# Tuning a nanobody against an NTF2 family protein

The target is a nuclear transport factor 2 (NTF2) family protein from Bacteroidota, or possibly one domain of it.

Target sequence: QNMESDFNKHAAEVKTYFTLNGQHTVKIDGNTAIGVSFSQLKMVRENDGKDILSDYSVKYEDIYIFQNDKWLIKERTGHFLIIETKILNN

Starting nanobody, numbered sequentially rather than by an antibody scheme: QVKLEESGGGLVQAGGSLRLSCAASGSTSSLLIMGWFRQAPGKEREFVADIDLRSGDPYYADSVKGRFTIYRDNYKNTVYLQMNSLKPEDTAVYYCNAWDPIRGLNYWGQGTQVTVSS

The predicted pose of the binder on its target:
């Protein structure tokens, strides 16, 4: 997936990145669909010898289109609902 | 969908200062990290600095710590790189980069030349 490959280009300072995907609802109308989903994104980066966790809770609003026998994301809007940063110890 | 426009490059003597700007336009609402990479002739593109647009936390390559400062404007559409105590080894094309994890896309600017003479 392009995201993991591109993520590694942001240098060695990113130690960990993962997402947790939550509830996803979809309403289909012919060749279009609207989706709402929620995710948590977590990233650990080193700053001044300390590991910093950035924790994001995100709502996605997607428009899908059926094209060439496949459903594709036509448009994705993301909203950062909760943002938290903390220092990890160990 | 996102366009990045760099400015502020130029020619400066060693020990001098420059400020780079990168303005983002278009569908910018889900950009999370913006920053700078640089590439000298014959070398690989390398990370310089970036900033988390949501937390405001900056991150720097070891080679520029204490000399360069990255910061953002209040509207989060423009980032600046203040480059102080410049050295000839800082000579490179500086590229703005913006990361949109919501869309899974990275955007790159066209680059701005920084030349530091001894």
């Amino acid at each position: 997936q392009n995201m993991e490959s591109d993520f590694n280009k942001h240098a060695a300072e990113v130690k960990t990145y993962f997402t947790l995907n939550g509830q996803h609802t979809v309403k289909i109308d012919g060749n279009t669909a609207i989706g709402v989903s929620f995710s948590q994104l977590k990233m650990v980066r080193e700053n001044d010898g300390k590991d910093i966790l950035s924790d994001y809770s995100v709502k996605y609003e997607d428009i899908y289109i059926f094209q060439n026998d496949k459903w594709l994301i036509k448009e994705r809007t993301g909203h950062f609902l909760i943002i938290e940063t903390k220092i990890l110890n160990n | 969908q996102v366009k990045l426009e760099e400015s502020g490059g130029g020619l400066v003597q060693a020990g001098g200062s420059l400020r780079l700007s990168c303005a983002a336009s278009g569908s910018t609402s889900s950009l999370l990290i913006m920053g700078w990479f640089r590439q000298a002739p014959g070398k690989e593109r390398e990370f310089v600095a970036d900033i988390d647009l949501r937390s405001g936390d900056p991150y720097y390559a070891d080679s520029v710590k204490g000399r360069f400062t990255i910061y953002r404007d209040n509207y989060k559409n423009t980032v600046y790189l203040q480059m102080n105590s410049l050295k000839p080894e800082d000579t490179a094309v500086y590229y703005c980069n913006a990361w949109d994890p919501i869309r899974g896309l990275n955007y790159w600017g066209q680059g701005t030349q920084v030349t530091v003479s001894s």

All structures and binding effects here are computed estimates that still need testing at the bench.

## CDR2 and the base of CDR3

Is D57P predicted to be better than the starting nanobody, worse, or tied? Tied. In CDR2, the binder's D57 only grazes target I52 and T85. Proline sits more snugly against I52, but neither this nor the contacts gained elsewhere make a clear difference. The starting design remains the incumbent, the best so far and the basis for the next step.

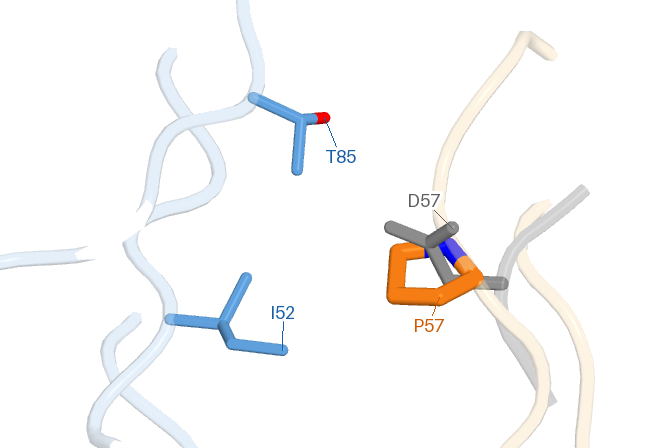
D57P beside target I52 and T85, with the old side chain gray, the new one orange and target residues blue. These views use one predicted model apiece and draw its polar contacts as dashes; the text counts only contacts that most of the models share.

Is D52F/N97T a stronger or weaker predicted binder than the incumbent? Neither: it is about on par. The binder's D52 hydrogen-bonds to target Y56, and its N97, in CDR3, to target H10. The variant cannot be placed reliably on the target, so contacts cannot explain the tie. Neither change is kept.

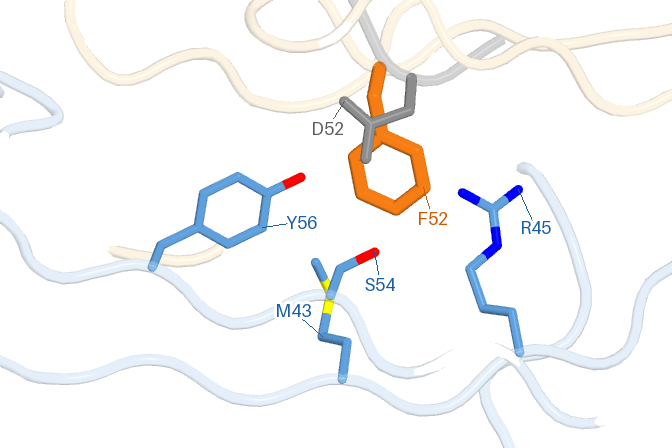
D52F with target M43, R45, S54 and Y56.

## CDR3 and CDR1 against helix and sheet

Which is expected to bind more tightly, the N106Y variant or the incumbent? The variant. The binder's N106 hydrogen-bonds to H10 on a target helix, whereas tyrosine rests against that histidine, probably offering it a broader surface. Binder N97 and D50 also gain hydrogen bonds to the target backbone, at H10 and A12 respectively. N106Y is carried forward.

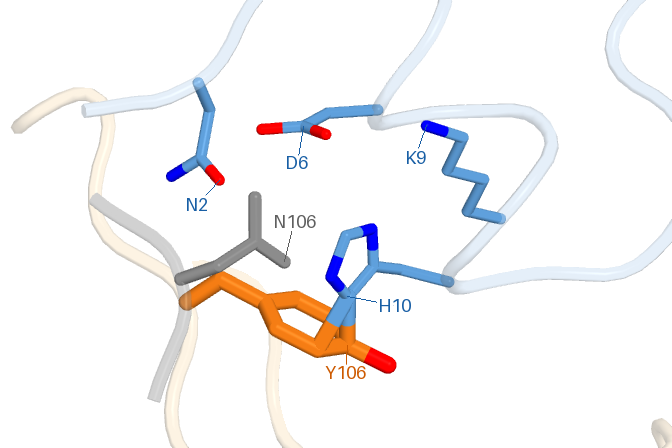
N106Y with target N2, D6, K9 and H10.

Does L32V make the modelled association less stable? No, it becomes more stable. In CDR1, the binder's L32 lies against Y56 and F80 on the target's strands. Valine keeps both and adds target L41, while binder S29 gains a hydrogen bond to the backbone of target G78. The shorter side chain may let the loop settle closer, although binder I102 loses touch with target R76 and F80. L32V joins the incumbent.

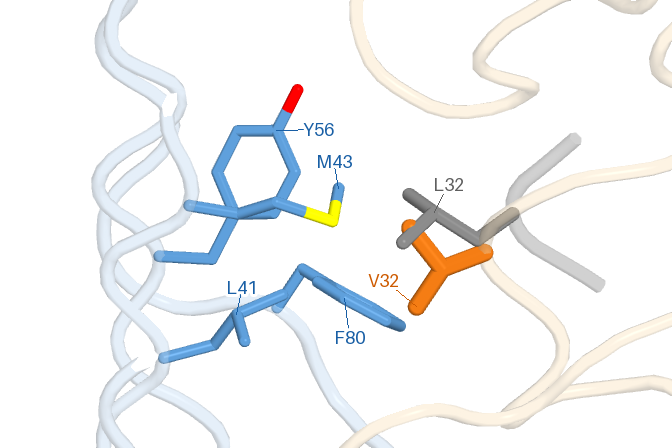
L32V with target L41, M43, Y56 and F80.

Does R103Q come out better, worse or tied in the predictions? Better. The binder's R103, in CDR3, leans on target Y60 and R76, which puts positive charges close together. Neutral glutamine keeps the Y60 contact and hydrogen-bonds to R76, apparently replacing a repulsion with an attraction. This change stays too.

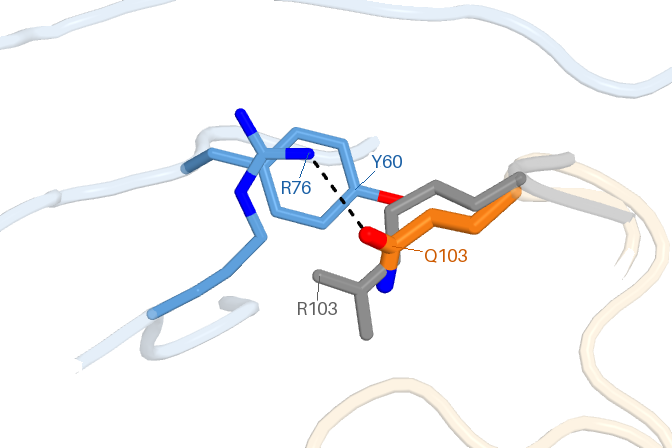
R103Q with target Y60 and R76.

## The CDR2 loop and its CDR3 neighbour

Is D52L expected to give a stronger or weaker binder than the incumbent? Weaker. The binder's D52 nestles against target Y56 and hydrogen-bonds to it. Leucine is similarly branched but has no polar tip, and only skims target M43, R45, S54 and Y56. The lost bond may account for the cost in this setting, though contacts elsewhere also shift. D52 stays.

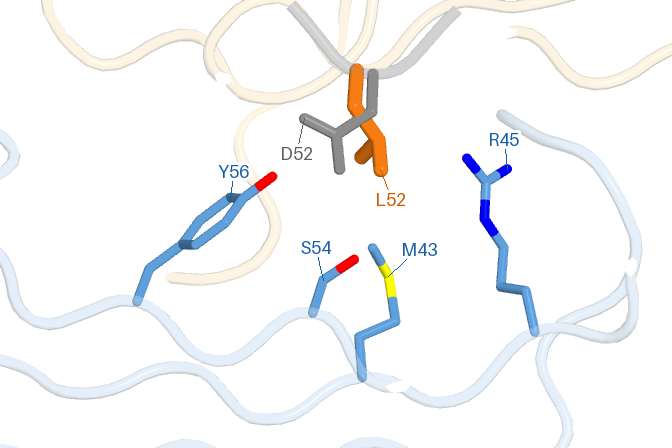
D52L with target M43, R45, S54 and Y56.

Between the D57N variant and the incumbent, which has the tighter predicted grip? Neither; they look equivalent. Asparagine, like aspartate, hardly reaches target I52 and T85, so the charge at this peripheral position seems to matter little. The incumbent is unchanged.

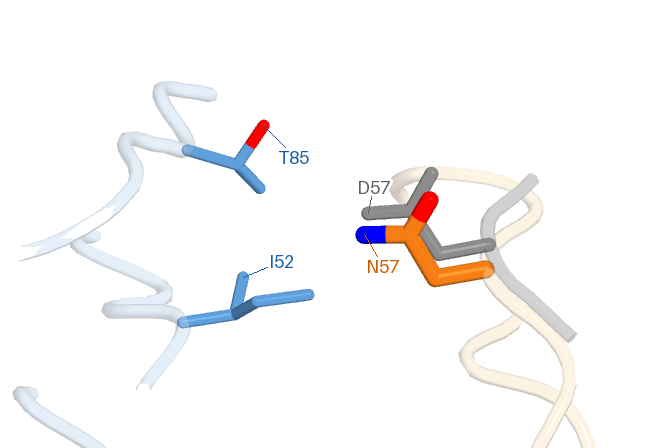
D57N with target I52 and T85.

Does combining them as D52L/D57N destabilize the computed complex? Yes, by a large margin. Binder L52 again lacks the hydrogen bond to target Y56, and binder N57 merely brushes target T85. These contacts do not explain why the pair fares so much worse, and it is set aside.

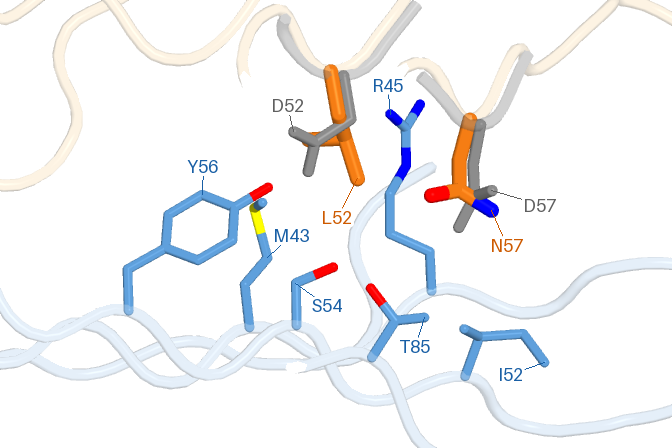
D52L/D57N with target M43, R45, I52, S54, Y56 and T85.

How is D57N/W99V predicted to fare: better, worse or level? Better. Binder position 57 stays on the fringe. In CDR3, the bulky W99 spans target H10, A11, V14, Y17 and M43, while valine meets F7 and H10. Meanwhile binder I33 reaches target F7, and binder D52 gains a hydrogen bond to target S54.

Since D57N alone ties with the same incumbent, W99V is the likely source of the gain, perhaps because a smaller side chain lets its neighbours seat better. Both changes are carried forward.

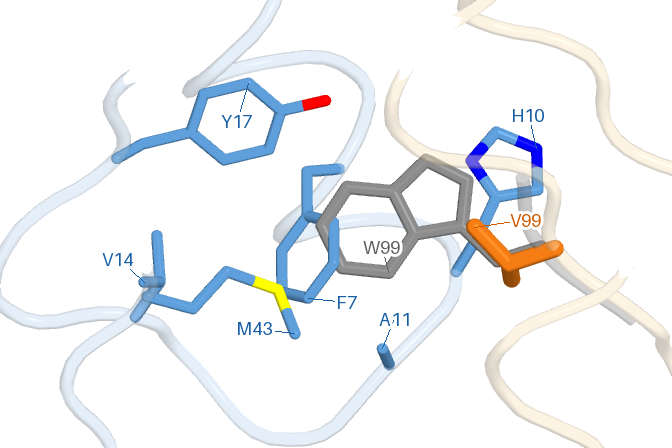
W99V with target F7, H10, A11, V14, Y17 and M43.

Is D52L/S55T modelled as stronger or weaker than this new incumbent? Neither, they are roughly even. Leucine gives up the hydrogen bonds to target S54 and Y56, and binder position 55 makes only glancing contact near target T85 as either serine or threonine. S55T or the updated background might offset the leucine, but the contacts show no clear compensation. Neither change is adopted.

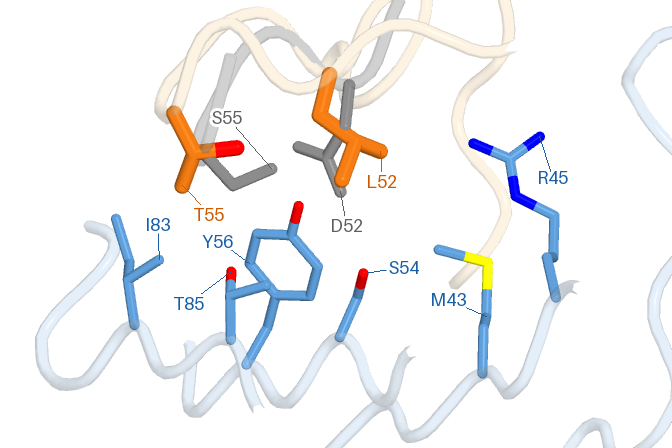
D52L/S55T with target M43, R45, S54, Y56, I83 and T85.

## The target helix and the loop after it

Which should hold the target more tightly in the model, the Y106G variant or the incumbent? The incumbent. The binder's Y106 now lies along target D6, F7 and H10 and hydrogen-bonds to the F7 backbone. Glycine has no side chain and scarcely meets target M3 and H10, so the loss probably comes from leaving the helix uncovered.

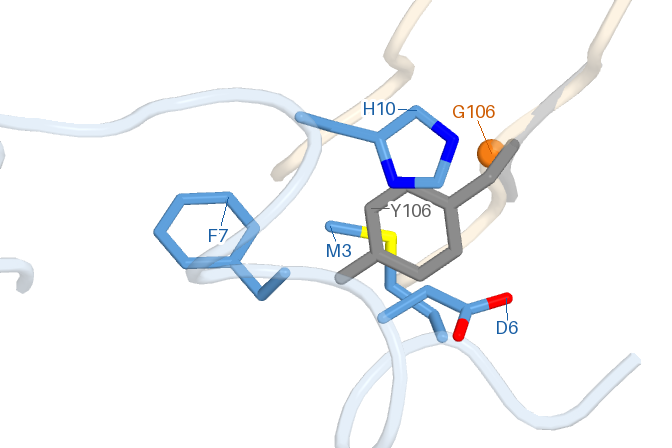
Y106G with target M3, D6, F7 and H10.

Does D50R make the predicted association less stable? Yes, far less. The binder's D50 touches target A11, hydrogen-bonds to the A12 backbone and forms a salt bridge with target R45. The variant has no trustworthy pose, but a long, positive side chain would presumably crowd this site and repel R45. D50 stays.

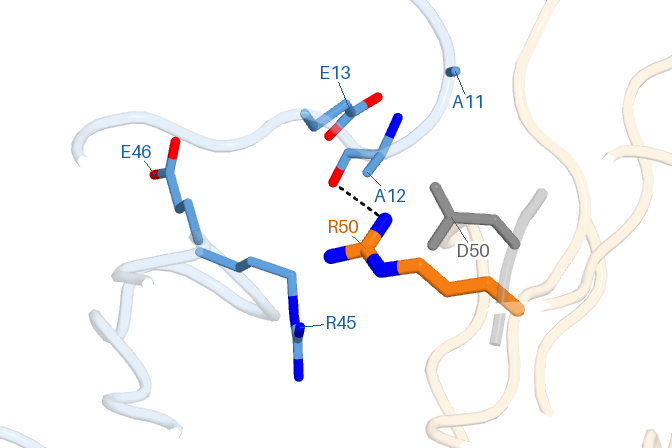
D50R with target A11, A12, E13, R45 and E46.

Is the forecast for Y106D better, worse or a tie? Far worse. Aspartate lacks the ring that covers target D6, F7 and H10, and it may bring a negative charge close to D6. That reading is tentative because the variant's placement is uncertain. The incumbent keeps its tyrosine.

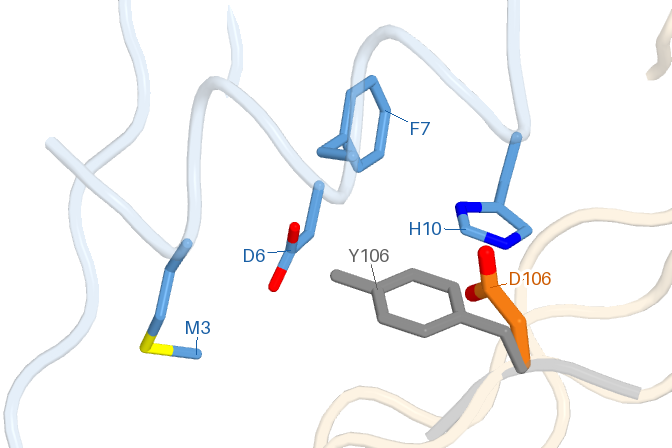
Y106D, laid onto the earlier design's pose, with target M3, D6, F7 and H10.

## CDR2 across the target's strands

Is R54V computed to be a stronger or weaker binder than the incumbent? Weaker. The binder's R54 rests on target Y56, F80 and I83, and valine meets the same residues, so the local contacts do not explain the drop. Arginine's long chain and flat, charged tip may suit the aromatic rings better. R54 is retained.

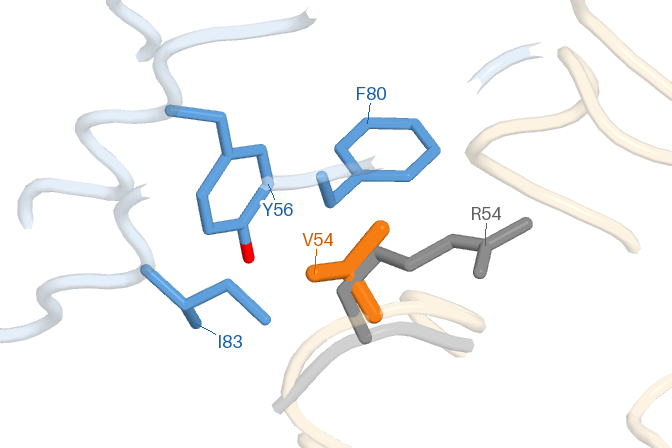
R54V with target Y56, F80 and I83.

Set R54P beside the incumbent: which is predicted to bind more tightly? The incumbent, by a long way. Proline also meets target Y56, F80 and I83, but binder I33 loses its hold on target F7, A11 and R45. Proline's constrained backbone may reshape CDR2 and disturb the neighbouring loop.

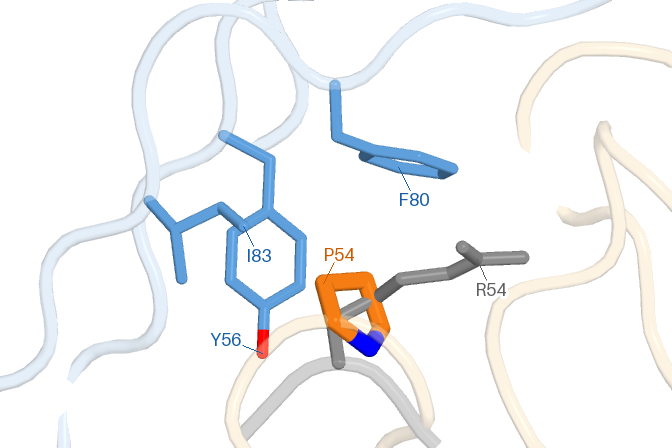
R54P with target Y56, F80 and I83.

Does D50Y/D52I loosen the modelled complex? Yes, greatly, and it is dropped. The changes remove the carboxylates that bond to target R45 and the A12 backbone from binder position 50, and to target S54 and Y56 from position 52. Losing that polar network is a plausible cause, but the variant has no dependable pose and the blame cannot be divided.

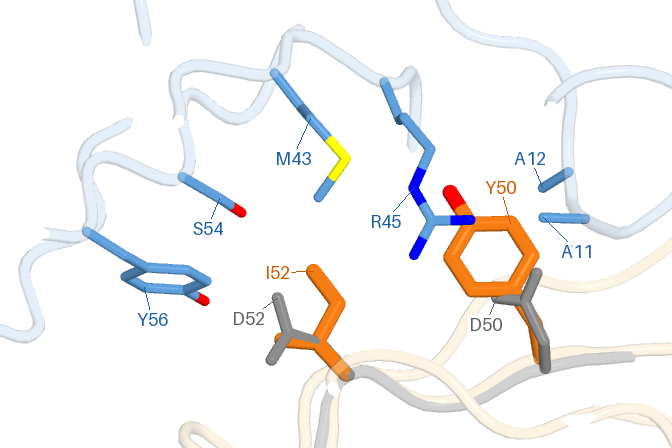
D50Y/D52I, laid onto the earlier design's pose, with target A11, A12, M43, R45, S54 and Y56.

## The helix face and the stretch around target R45

Does the reversion Y106N rate as better, worse or tied for predicted binding? Far worse. The original asparagine makes only faint contact with target D6 and F7 and lacks tyrosine's bond to the F7 backbone. Binder I33 also slips off target F7, A11 and R45. As with glycine and aspartate, the side chain seems too small to cover the helix, and Y106 stays.

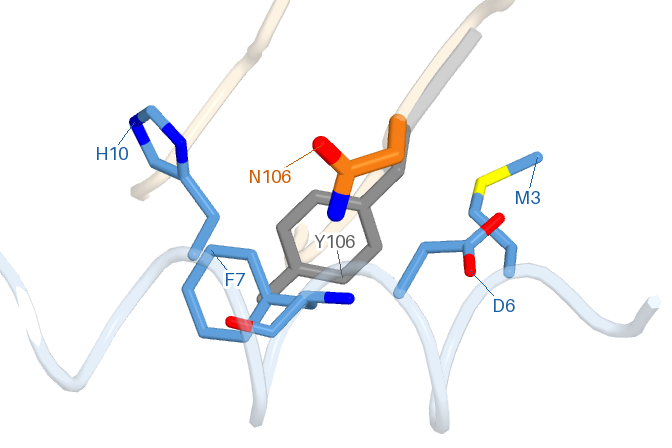
Y106N with target M3, D6, F7 and H10.

Is N57T/Y59N expected to be stronger or weaker than the incumbent? Much weaker, so neither change is kept. Binder N57 hardly engages the target, whereas binder Y59 stretches across target A12, R45, E46 and N47. Losing that ring could be costly, but Y59N is not tested alone and the variant's pose is unresolved.

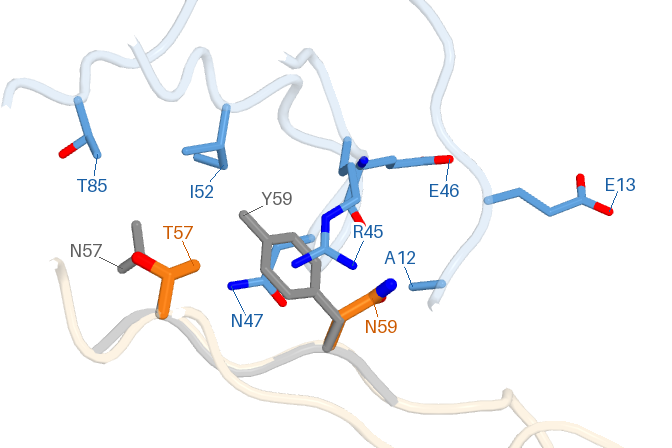
N57T/Y59N, laid onto the earlier design's pose, with target A12, E13, R45, E46, N47, I52 and T85.

## The whole interface

The best design overall carries L32V/D57N/W99V/R103Q/N106Y. It is predicted to bind far better than the starting nanobody, and its interface is modelled with confidence.

Final sequence: QVKLEESGGGLVQAGGSLRLSCAASGSTSSLVIMGWFRQAPGKEREFVADIDLRSGNPYYADSVKGRFTIYRDNYKNTVYLQMNSLKPEDTAVYYCNAVDPIQGLYYWGQGTQVTVSS

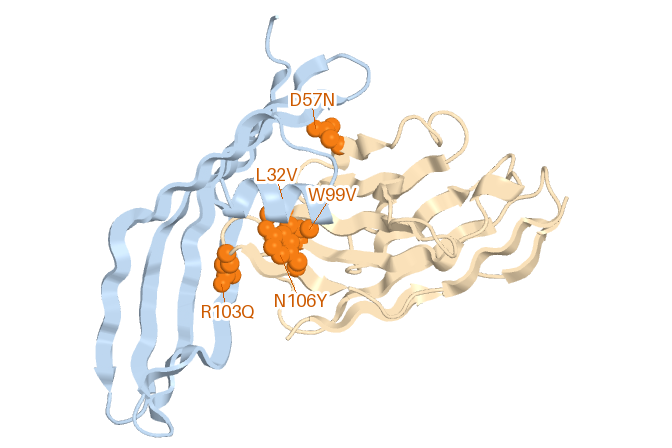
The final complex, with the target pale blue, the binder pale orange and side chains that differ from the start as orange spheres.

Along the target helix, the predictions favor tyrosine at binder position 106, covering target D6, F7 and H10, and a compact valine over tryptophan at 99. Against the sheet they favor valine at binder position 32, facing target L41, Y56 and F80, and a neutral hydrogen-bonding residue at 103, facing target R76. Binder I33, P101 and I102 supply further nonpolar contact, though no step tests them.

In the binder's CDR2, the predictions favor aspartate at 50 to pair with target R45, and arginine at 54 over target Y56, F80 and I83. Y59 looks worth keeping. So does D52, although some variants that replace it alongside another change hold level. Position 57 tolerates aspartate, asparagine or proline.

The same predictions argue against arginine facing target R45 or R76, small side chains at binder position 106, valine and especially proline at 54, and stripping the carboxylates from 50 and 52 together.